# Nanobody variants against archaeal ribosomal protein uL23

The target was large ribosomal subunit protein uL23, from Archaea.

Target sequence: MALIKYPITTEKAIGMIELQNKIVFVVDKSATKPGVKEEVEKTFGVKVAQVNILITPKGQKRAYVKLAKGFSADEVAAKMGVA

Starting nanobody, numbered sequentially along the chain: QVQLVESGGGLVRTGGSLRLSCAASGSLSRMKFMKWYRQAPGLQREWIATIFADGQPSYASSVEGRFTGSRENEETVYLYLNNLEPEDTAVYYCEVIDVAREEYYWGQGTQVTVSS

Folding the sequences together gives this model.
Amino acid sequence: MALIKYPITTEKAIGMIELQNKIVFVVDKSATKPGVKEEVEKTFGVKVAQVNILITPKGQKRAYVKLAKGFSADEVAAKMGVA
Amino acid sequence: QVQLVESGGGLVRTGGSLRLSCAASGSLSRMKFMKWYRQAPGLQREWIATIFADGQPSYASSVEGRFTGSRENEETVYLYLNNLEPEDTAVYYCEVIDVAREEYYWGQGTQVTVSS
């Protein structure tokens, strides 16, 4: 994973996995929406419906990755050891 | 208190093979996934592989098909380097992230040198 560093594991982020089929990653500062989509799809064997990118006030870049129907963010989180 | 130790590097001829190891100790035994990087002289550190919690690997395109990652247990991963070329010469590092604390840990690295 050249762009994805690690998943966010706050209770809010865990809630997104369960309720919105969405996982939040900390990503490299060079990451783009298409780049993150491609890396997630290739690495985890899933389809991505949407990627939104946010930069925190401290300069951390985060990607909000919603998986397409038929693919589970819970499974992706489990591979990264979240739950 | 917590340490990562890479090992298994050495001098090998072109076409040769090596097995690298990364061993974690202390609280890092809770590690969920581990990454391999390498740094050749004068170049930036390059991601080459990730070994996930379930032991499945993912590779950079530059090493796919030649390198194989595996997990022995929660503390130890391997990287098998096959069909080595002189351009694979680098210091190889493993990285672990304590996701809850957002803390990165690196080993000292292990030198791999591939002669022609």

All structures and binding outcomes here were predicted from computer models, not measured.

Variant 1. With alanine in place of Phe52 and tyrosine in place of Asp54 in CDR2, plus aspartate in place of Glu102 in CDR3, predicted binding was far weaker than at the start. Phe52 had rested against the target's Met1, Thr43, Phe44 and Lys79, Asp54 had formed a salt bridge with that lysine, and Glu102 had hydrogen-bonded to target Tyr6 and Gln60. The model could not place the variant reliably, perhaps because all three anchors were disturbed together. The starting design remained the incumbent.

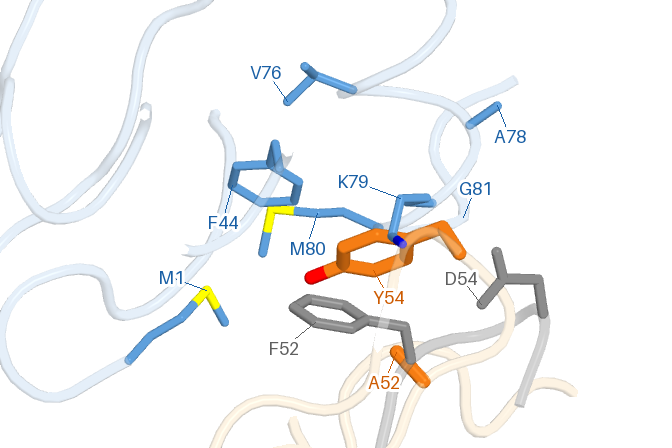
Ala52 and Tyr54, overlaid on the earlier pose near target Met1, Phe44 and Lys79, with old side chains gray, new ones orange and target residues blue. The close-ups each come from a single predicted structure, whose polar contacts are dashed; only those that persist from model to model count as bonds in the text.

Variant 2. Asparagine in place of Met31 in CDR1, with valine in place of Ala53 and serine in place of Gln56 in CDR2, made the modelled interaction stronger. Val53 kept alanine's backbone hydrogen bond to target Lys79 and added packing against Lys79 and Met80, while the binder's Phe52 also reached Met80. Asn31 and Ser56 only grazed the target. The added nonpolar contact plausibly outweighed the losses, which included Glu102's bond to target Tyr6. All three changes were carried forward.

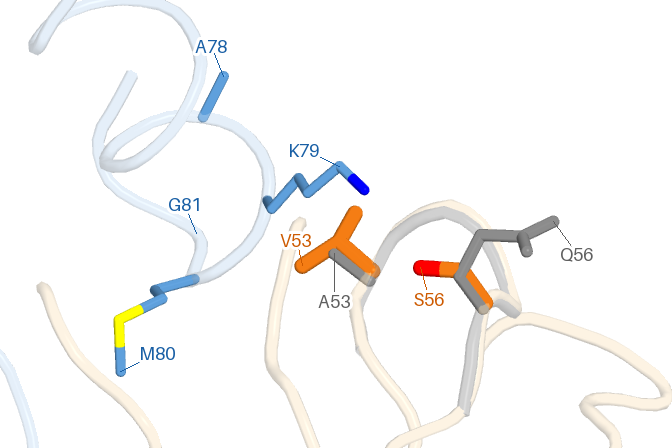
Valine in place of Ala53 and serine in place of Gln56, beside target Lys79 and Met80.

Variant 3. Computed binding went down with glutamine in place of Lys35 and isoleucine in place of Val53. Lys35, in CDR1, had hydrogen-bonded to the backbone of target Ile4 and Lys5, whereas glutamine bonded to that of Met1. Ile53 kept the backbone bond to target Lys79 but lay against Gly81 instead of Lys79 and Met80. Lysine's long, charged side chain may suit those backbone carbonyls better, though either change could have been responsible. Neither was kept.

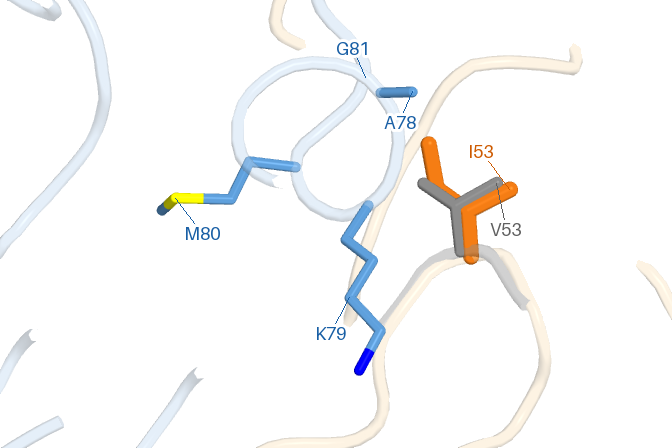
Isoleucine in place of Val53, near target Lys79, Met80 and Gly81.

Variant 4. Glycine in place of Ser58 and leucine in place of Val99 gave stronger predicted binding. Glycine gave up only faint CDR2 contacts with target Met1 and Thr43. In CDR3, the longer leucine added target Tyr6 to the Pro7 and Thr9 that valine had covered, and nearby Glu102 hydrogen-bonded to both Tyr6 and Gln60. Better enclosure of the tyrosine was a likely explanation. This variant became the incumbent.

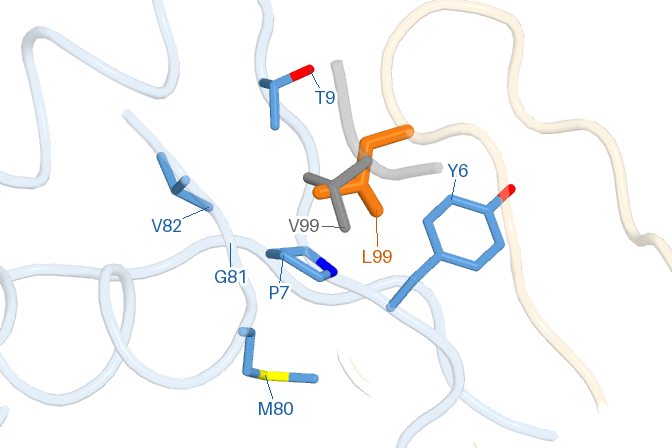
Leucine in place of Val99, with target Tyr6, Pro7 and Thr9.

Variant 5. Arginine in place of Asn31, tryptophan in place of Phe33 and valine in place of Phe52 left the nanobody much less likely to bind, by the model. Arg31 gained bonds to the backbone of target Gly81 and Val82, and Trp33, in CDR1, touched more of the target's N-terminal stretch than phenylalanine had. Val52, however, lost target Thr43 and Phe44 and only skimmed the ring's other partners, while Val53 lost its backbone bond to Lys79. The CDR1 gains apparently could not offset a loosened CDR2, and the incumbent stood.

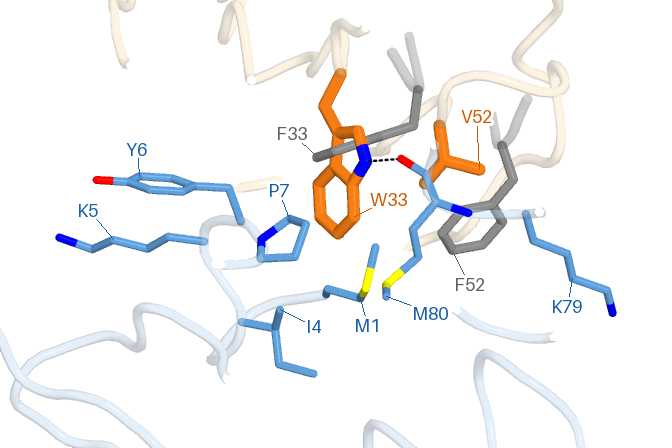
Tryptophan in place of Phe33 and valine in place of Phe52, near target Met1, Tyr6 and Met80.

Variant 6. The modelled interaction got weaker with glutamine in place of Asn31 and glutamate in place of Val53. Gln31 lost a marginal contact with target Gly81. Glu53 preserved the backbone bond to target Lys79 but lost valine's packing there and formed no salt bridge. Although Ser56 gained a bond to that lysine, its hydrocarbon stem may have been better served by a nonpolar neighbour. Both changes were dropped.

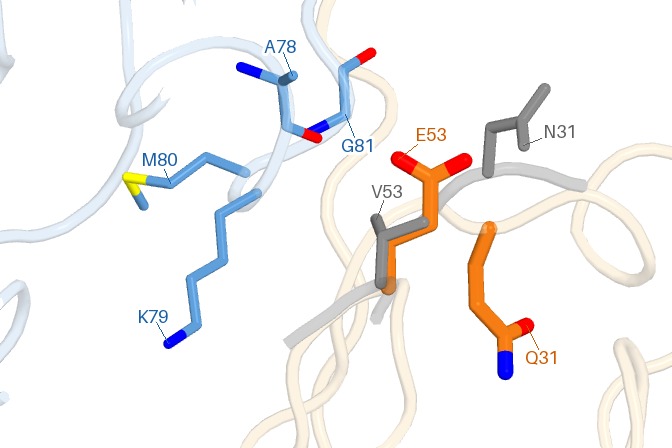
Glutamate in place of Val53 and glutamine in place of Asn31, near target Lys79 and Gly81.

Variant 7. Serine in place of Asn31, valine in place of Leu99 and proline in place of Tyr104 sent computed binding sharply down. Ser31 gained a bond to the backbone of target Gly81. In CDR3, Val99 no longer reached target Tyr6, and Pro104 only brushed the ring that Tyr104 had leaned on. Glu102 also left Tyr6 and Gln60 to bond with Thr9. The combined retreat from the tyrosine probably explained the drop. The incumbent was unchanged.

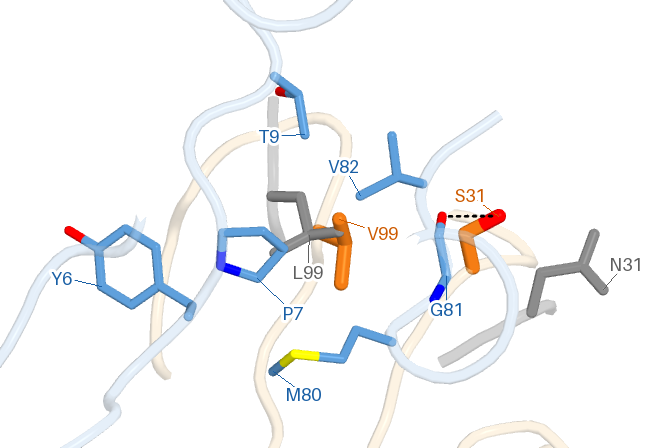
Valine in place of Leu99 and serine in place of Asn31, with target Tyr6, Pro7, Thr9 and Gly81.

Variant 8. With serine in place of Gly58, valine in place of Ile97 and proline in place of Tyr104, predicted binding was stronger. Ser58 restored light contact with target Met1 and Thr43, Val97 in CDR3 met Tyr6 as isoleucine had, and Pro104 made no lasting contact. These contacts did not explain the gain. Tyr104 was evidently dispensable in this setting, which suggested that proline alone had not caused the drop in variant 7. This became the incumbent, retaining Leu99.

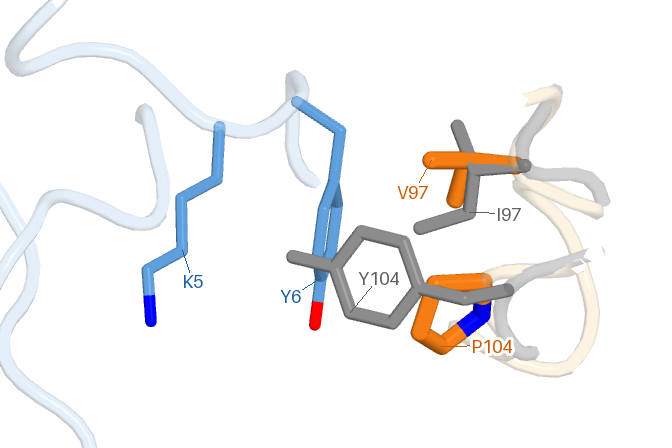
Valine in place of Ile97 and proline in place of Tyr104, beside target Lys5 and Tyr6.

Variant 9. Leucine in place of Phe52 together with arginine in place of Leu99 made the modelled interaction far weaker. Leu52 held target Phe44 and Lys79 but lost Met1, Thr43 and Met80. Arg99 held Thr9 but lost Tyr6 and Pro7. A smaller side chain at one site and a charged one at the other probably left both nonpolar patches poorly covered. Neither change was retained.

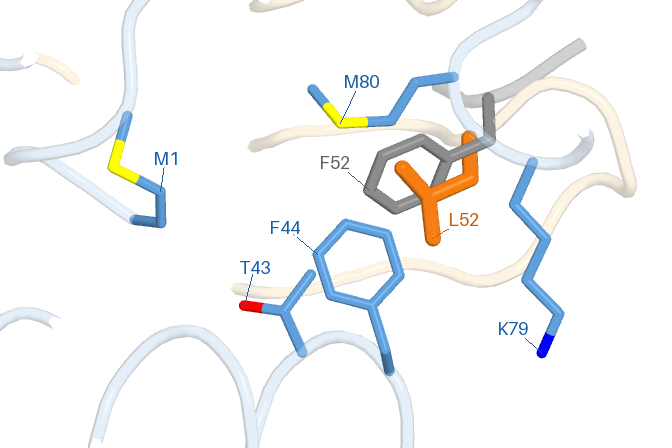
Leucine in place of Phe52, among target Met1, Thr43, Phe44, Lys79 and Met80.

Variant 10. Computed binding fell steeply with tyrosine in place of Asn31 and tryptophan in place of Phe52. Tyr31 had no stable partner, and Trp52 touched the same target residues as phenylalanine. Nearby, the binder's Thr50 lost target Met1 and Asp54 lost Lys79. The larger ring may have crowded its neighbours, but the contacts hardly accounted for so large a fall. The incumbent stayed.

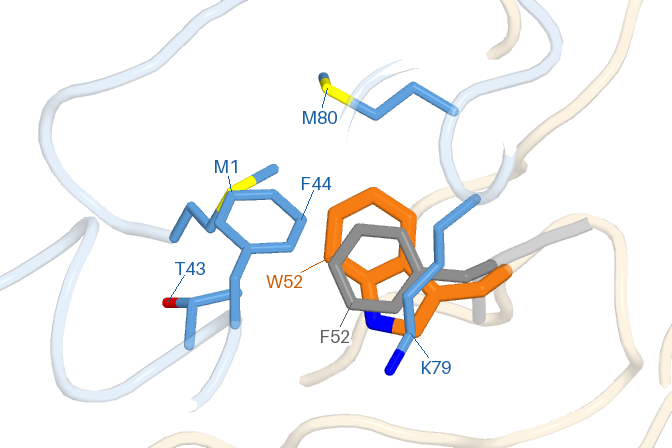
Tryptophan in place of Phe52, with target Met1, Phe44, Lys79 and Met80.

Variant 11. Glutamine in place of Asp54 and methionine in place of Glu102 made binding much less likely, by the model. Gln54 lay against target Lys79 as aspartate had, though without the complementary charge. Met102 touched target Tyr6, Ile8 and Thr10 but could not reproduce glutamate's hydrogen bonds to Tyr6 and Gln60, and Leu99 slipped off the tyrosine. Greasy contact seemed a poor substitute for those bonds, and both changes were discarded.

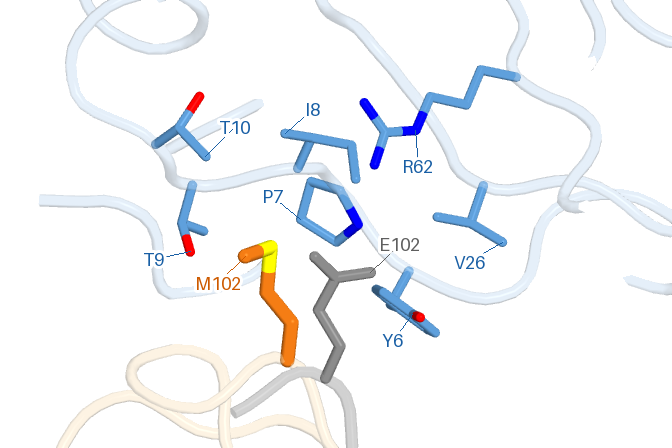
Methionine in place of Glu102, near target Tyr6, Ile8 and Thr10.

Variant 12. Predicted binding was much weaker with serine in place of Phe33, isoleucine in place of Val97 and glycine in place of Glu102. Phe33 had spanned target Tyr6, Pro7 and Met80, whereas serine just grazed Met80. Ile97 still met Tyr6, but Gly102 had no side chain to bond with it or Gln60. The binder shifted on the target, probably because two supports around the tyrosine were gone. The incumbent held.

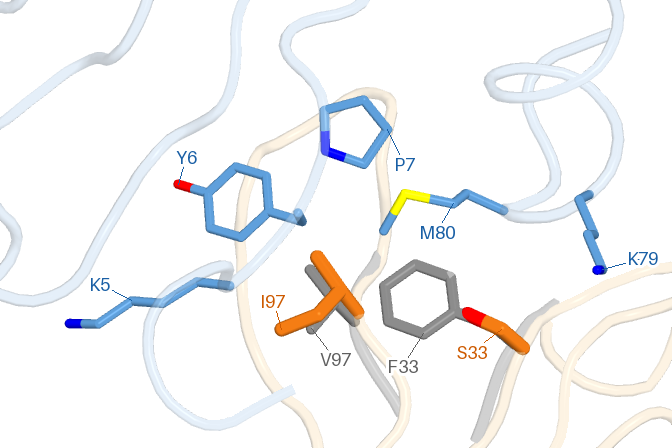
Serine in place of Phe33 and isoleucine in place of Val97, near target Tyr6, Pro7 and Met80.

Variant 13. Tryptophan in place of Phe33, valine in place of Thr50 and asparagine in place of Ser58 lowered computed binding. Trp33 gained target Met1 and a bond to the Met80 backbone but lost Pro7. In CDR2, Val50 preserved the contact with Met1, and Asn58 settled against Thr43. Tryptophan may have fitted less neatly than phenylalanine, but the contacts offered no clear cause. None of the changes was kept.

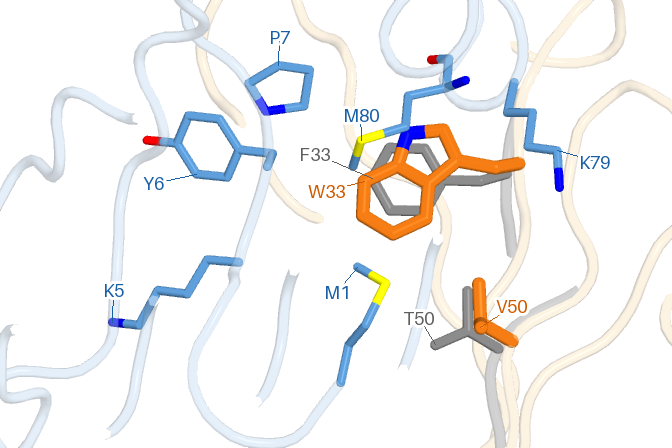
Tryptophan in place of Phe33 and valine in place of Thr50, with target Met1, Pro7 and Met80.

Variant 14. With glycine in place of Val53, glycine in place of Ala100 and leucine in place of Glu102, the nanobody was far less likely to bind, by the model. No dependable pose emerged. The changes removed the side chains that had rested on target Lys79, brushed Thr9 and bonded to Tyr6 and Gln60, and the glycines may also have loosened both loops. The incumbent remained.

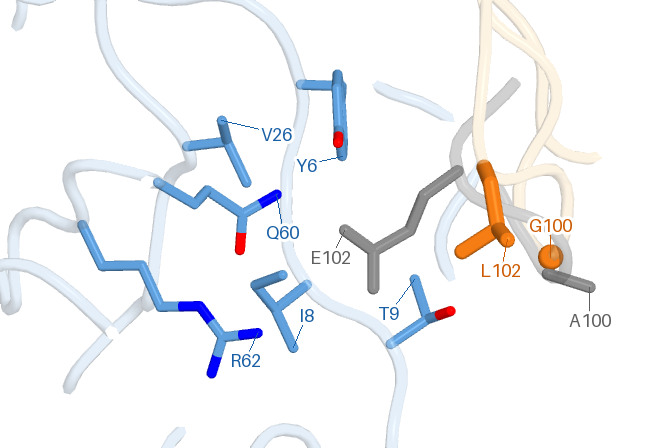
Leucine in place of Glu102 and glycine in place of Ala100, overlaid on the earlier pose near target Tyr6, Thr9 and Gln60.

Variant 15. The modelled interaction got much weaker with asparagine in place of Asp54, aspartate in place of Ser58 and valine in place of Leu99. The binder's position was too uncertain to assign contacts. Possible causes were the lost charge beside target Lys79, a new charge near Met1 and Thr43, and a shorter reach toward Tyr6. All three changes were dropped.

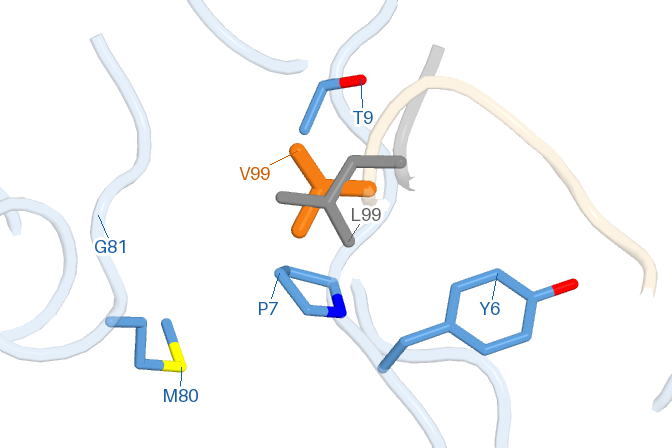
Valine in place of Leu99, near target Tyr6, Pro7 and Thr9.

Variant 16. Tryptophan in place of Met34 and valine in place of Leu99 gave weaker predicted binding. Position 34, in CDR1, had no regular target contact before or after. Val99 kept target Pro7 and picked up Gly81 but lost Tyr6 and Thr9, while Glu102 lost its bond to Tyr6 and Lys35 its bond to the Lys5 backbone. Valine again appeared too short, though an indirect effect of the bulky tryptophan was possible. The incumbent stood.

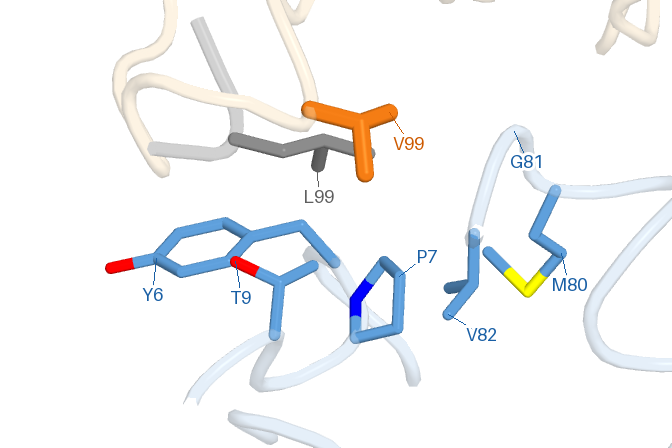
Valine in place of Leu99, with target Tyr6, Pro7, Thr9 and Gly81.

Variant 17. Computed binding went far down with valine in place of Pro57 and valine in place of Leu99. Neither residue at 57 engaged the target, although proline may have helped shape CDR2. Val99 touched target Pro7 and bonded through its backbone to Thr9 but missed Tyr6, and Glu102 lost its bonds to Tyr6 and Gln60. This echo of variant 7 suggested that leucine helped position the glutamate. Neither change was adopted.

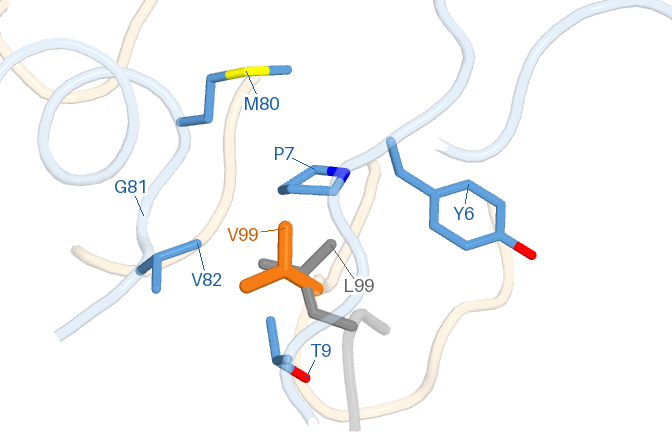
Valine in place of Leu99, beside target Tyr6, Pro7 and Thr9.

Variant 18. Tyrosine in place of Phe33, serine in place of Thr50 and isoleucine in place of Leu99 weakened the modelled interaction. Tyr33 kept target Met80 but traded Tyr6 and Pro7 for Met1, Ser50 exchanged packing against Met1 for a bond to its backbone, and Ile99 missed Tyr6. Asp54 regained its salt bridge to target Lys79, which apparently could not make up for the thinner cover on the tyrosine. The incumbent was retained.

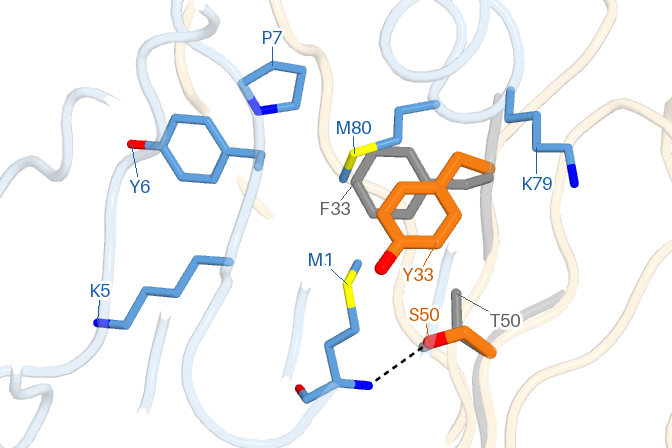
Tyrosine in place of Phe33 and serine in place of Thr50, near target Met1, Tyr6, Pro7 and Met80.

The best design overall was variant 8, which differed from the start by Asn31, Val53, Ser56, Val97, Leu99 and Pro104. Its predicted binding was far stronger than the starting design's, and its interface was modelled with confidence.

Final sequence: QVQLVESGGGLVRTGGSLRLSCAASGSLSRNKFMKWYRQAPGLQREWIATIFVDGSPSYASSVEGRFTGSRENEETVYLYLNNLEPEDTAVYYCEVVDLAREEPYWGQGTQVTVSS

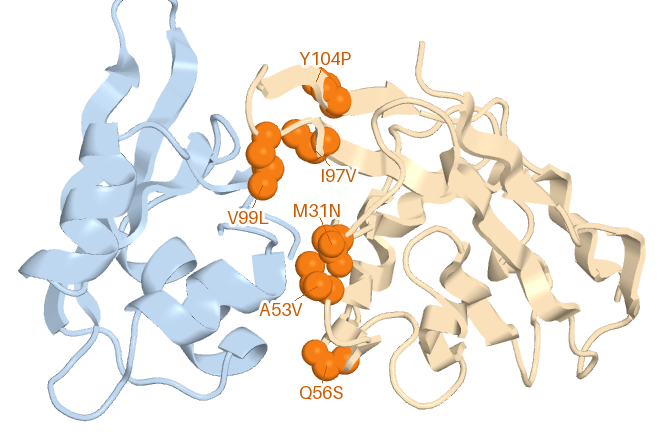
The whole final complex, with the target pale blue, the binder pale orange and side chains that differ from the start as orange spheres.

Because changes always came in groups, the preferences of single positions were inferred. The predictions favored a binder that enclosed target Tyr6 and Pro7, using phenylalanine at 33, a compact nonpolar residue at 97, leucine at 99, and glutamate at 102 to hydrogen-bond with Tyr6 and Gln60. At the patch formed by target Met1, Thr43, Phe44, Lys79 and Met80, they favored phenylalanine at 52, valine at 53 with its backbone bonded to Lys79, and aspartate at 54. The binder's Lys35 bonded to the backbone of target Ile4 and Lys5, while framework Trp47 and CDR2 Thr50 covered the target's N-terminus.

The predictions argued against smaller or larger residues at 33 and 52, beta-branched or charged residues at 99, and any replacement tried for Glu102 or Asp54. Extra contacts near target Gly81 never rescued predicted binding in a variant that had loosened its hold on Tyr6 or Lys79.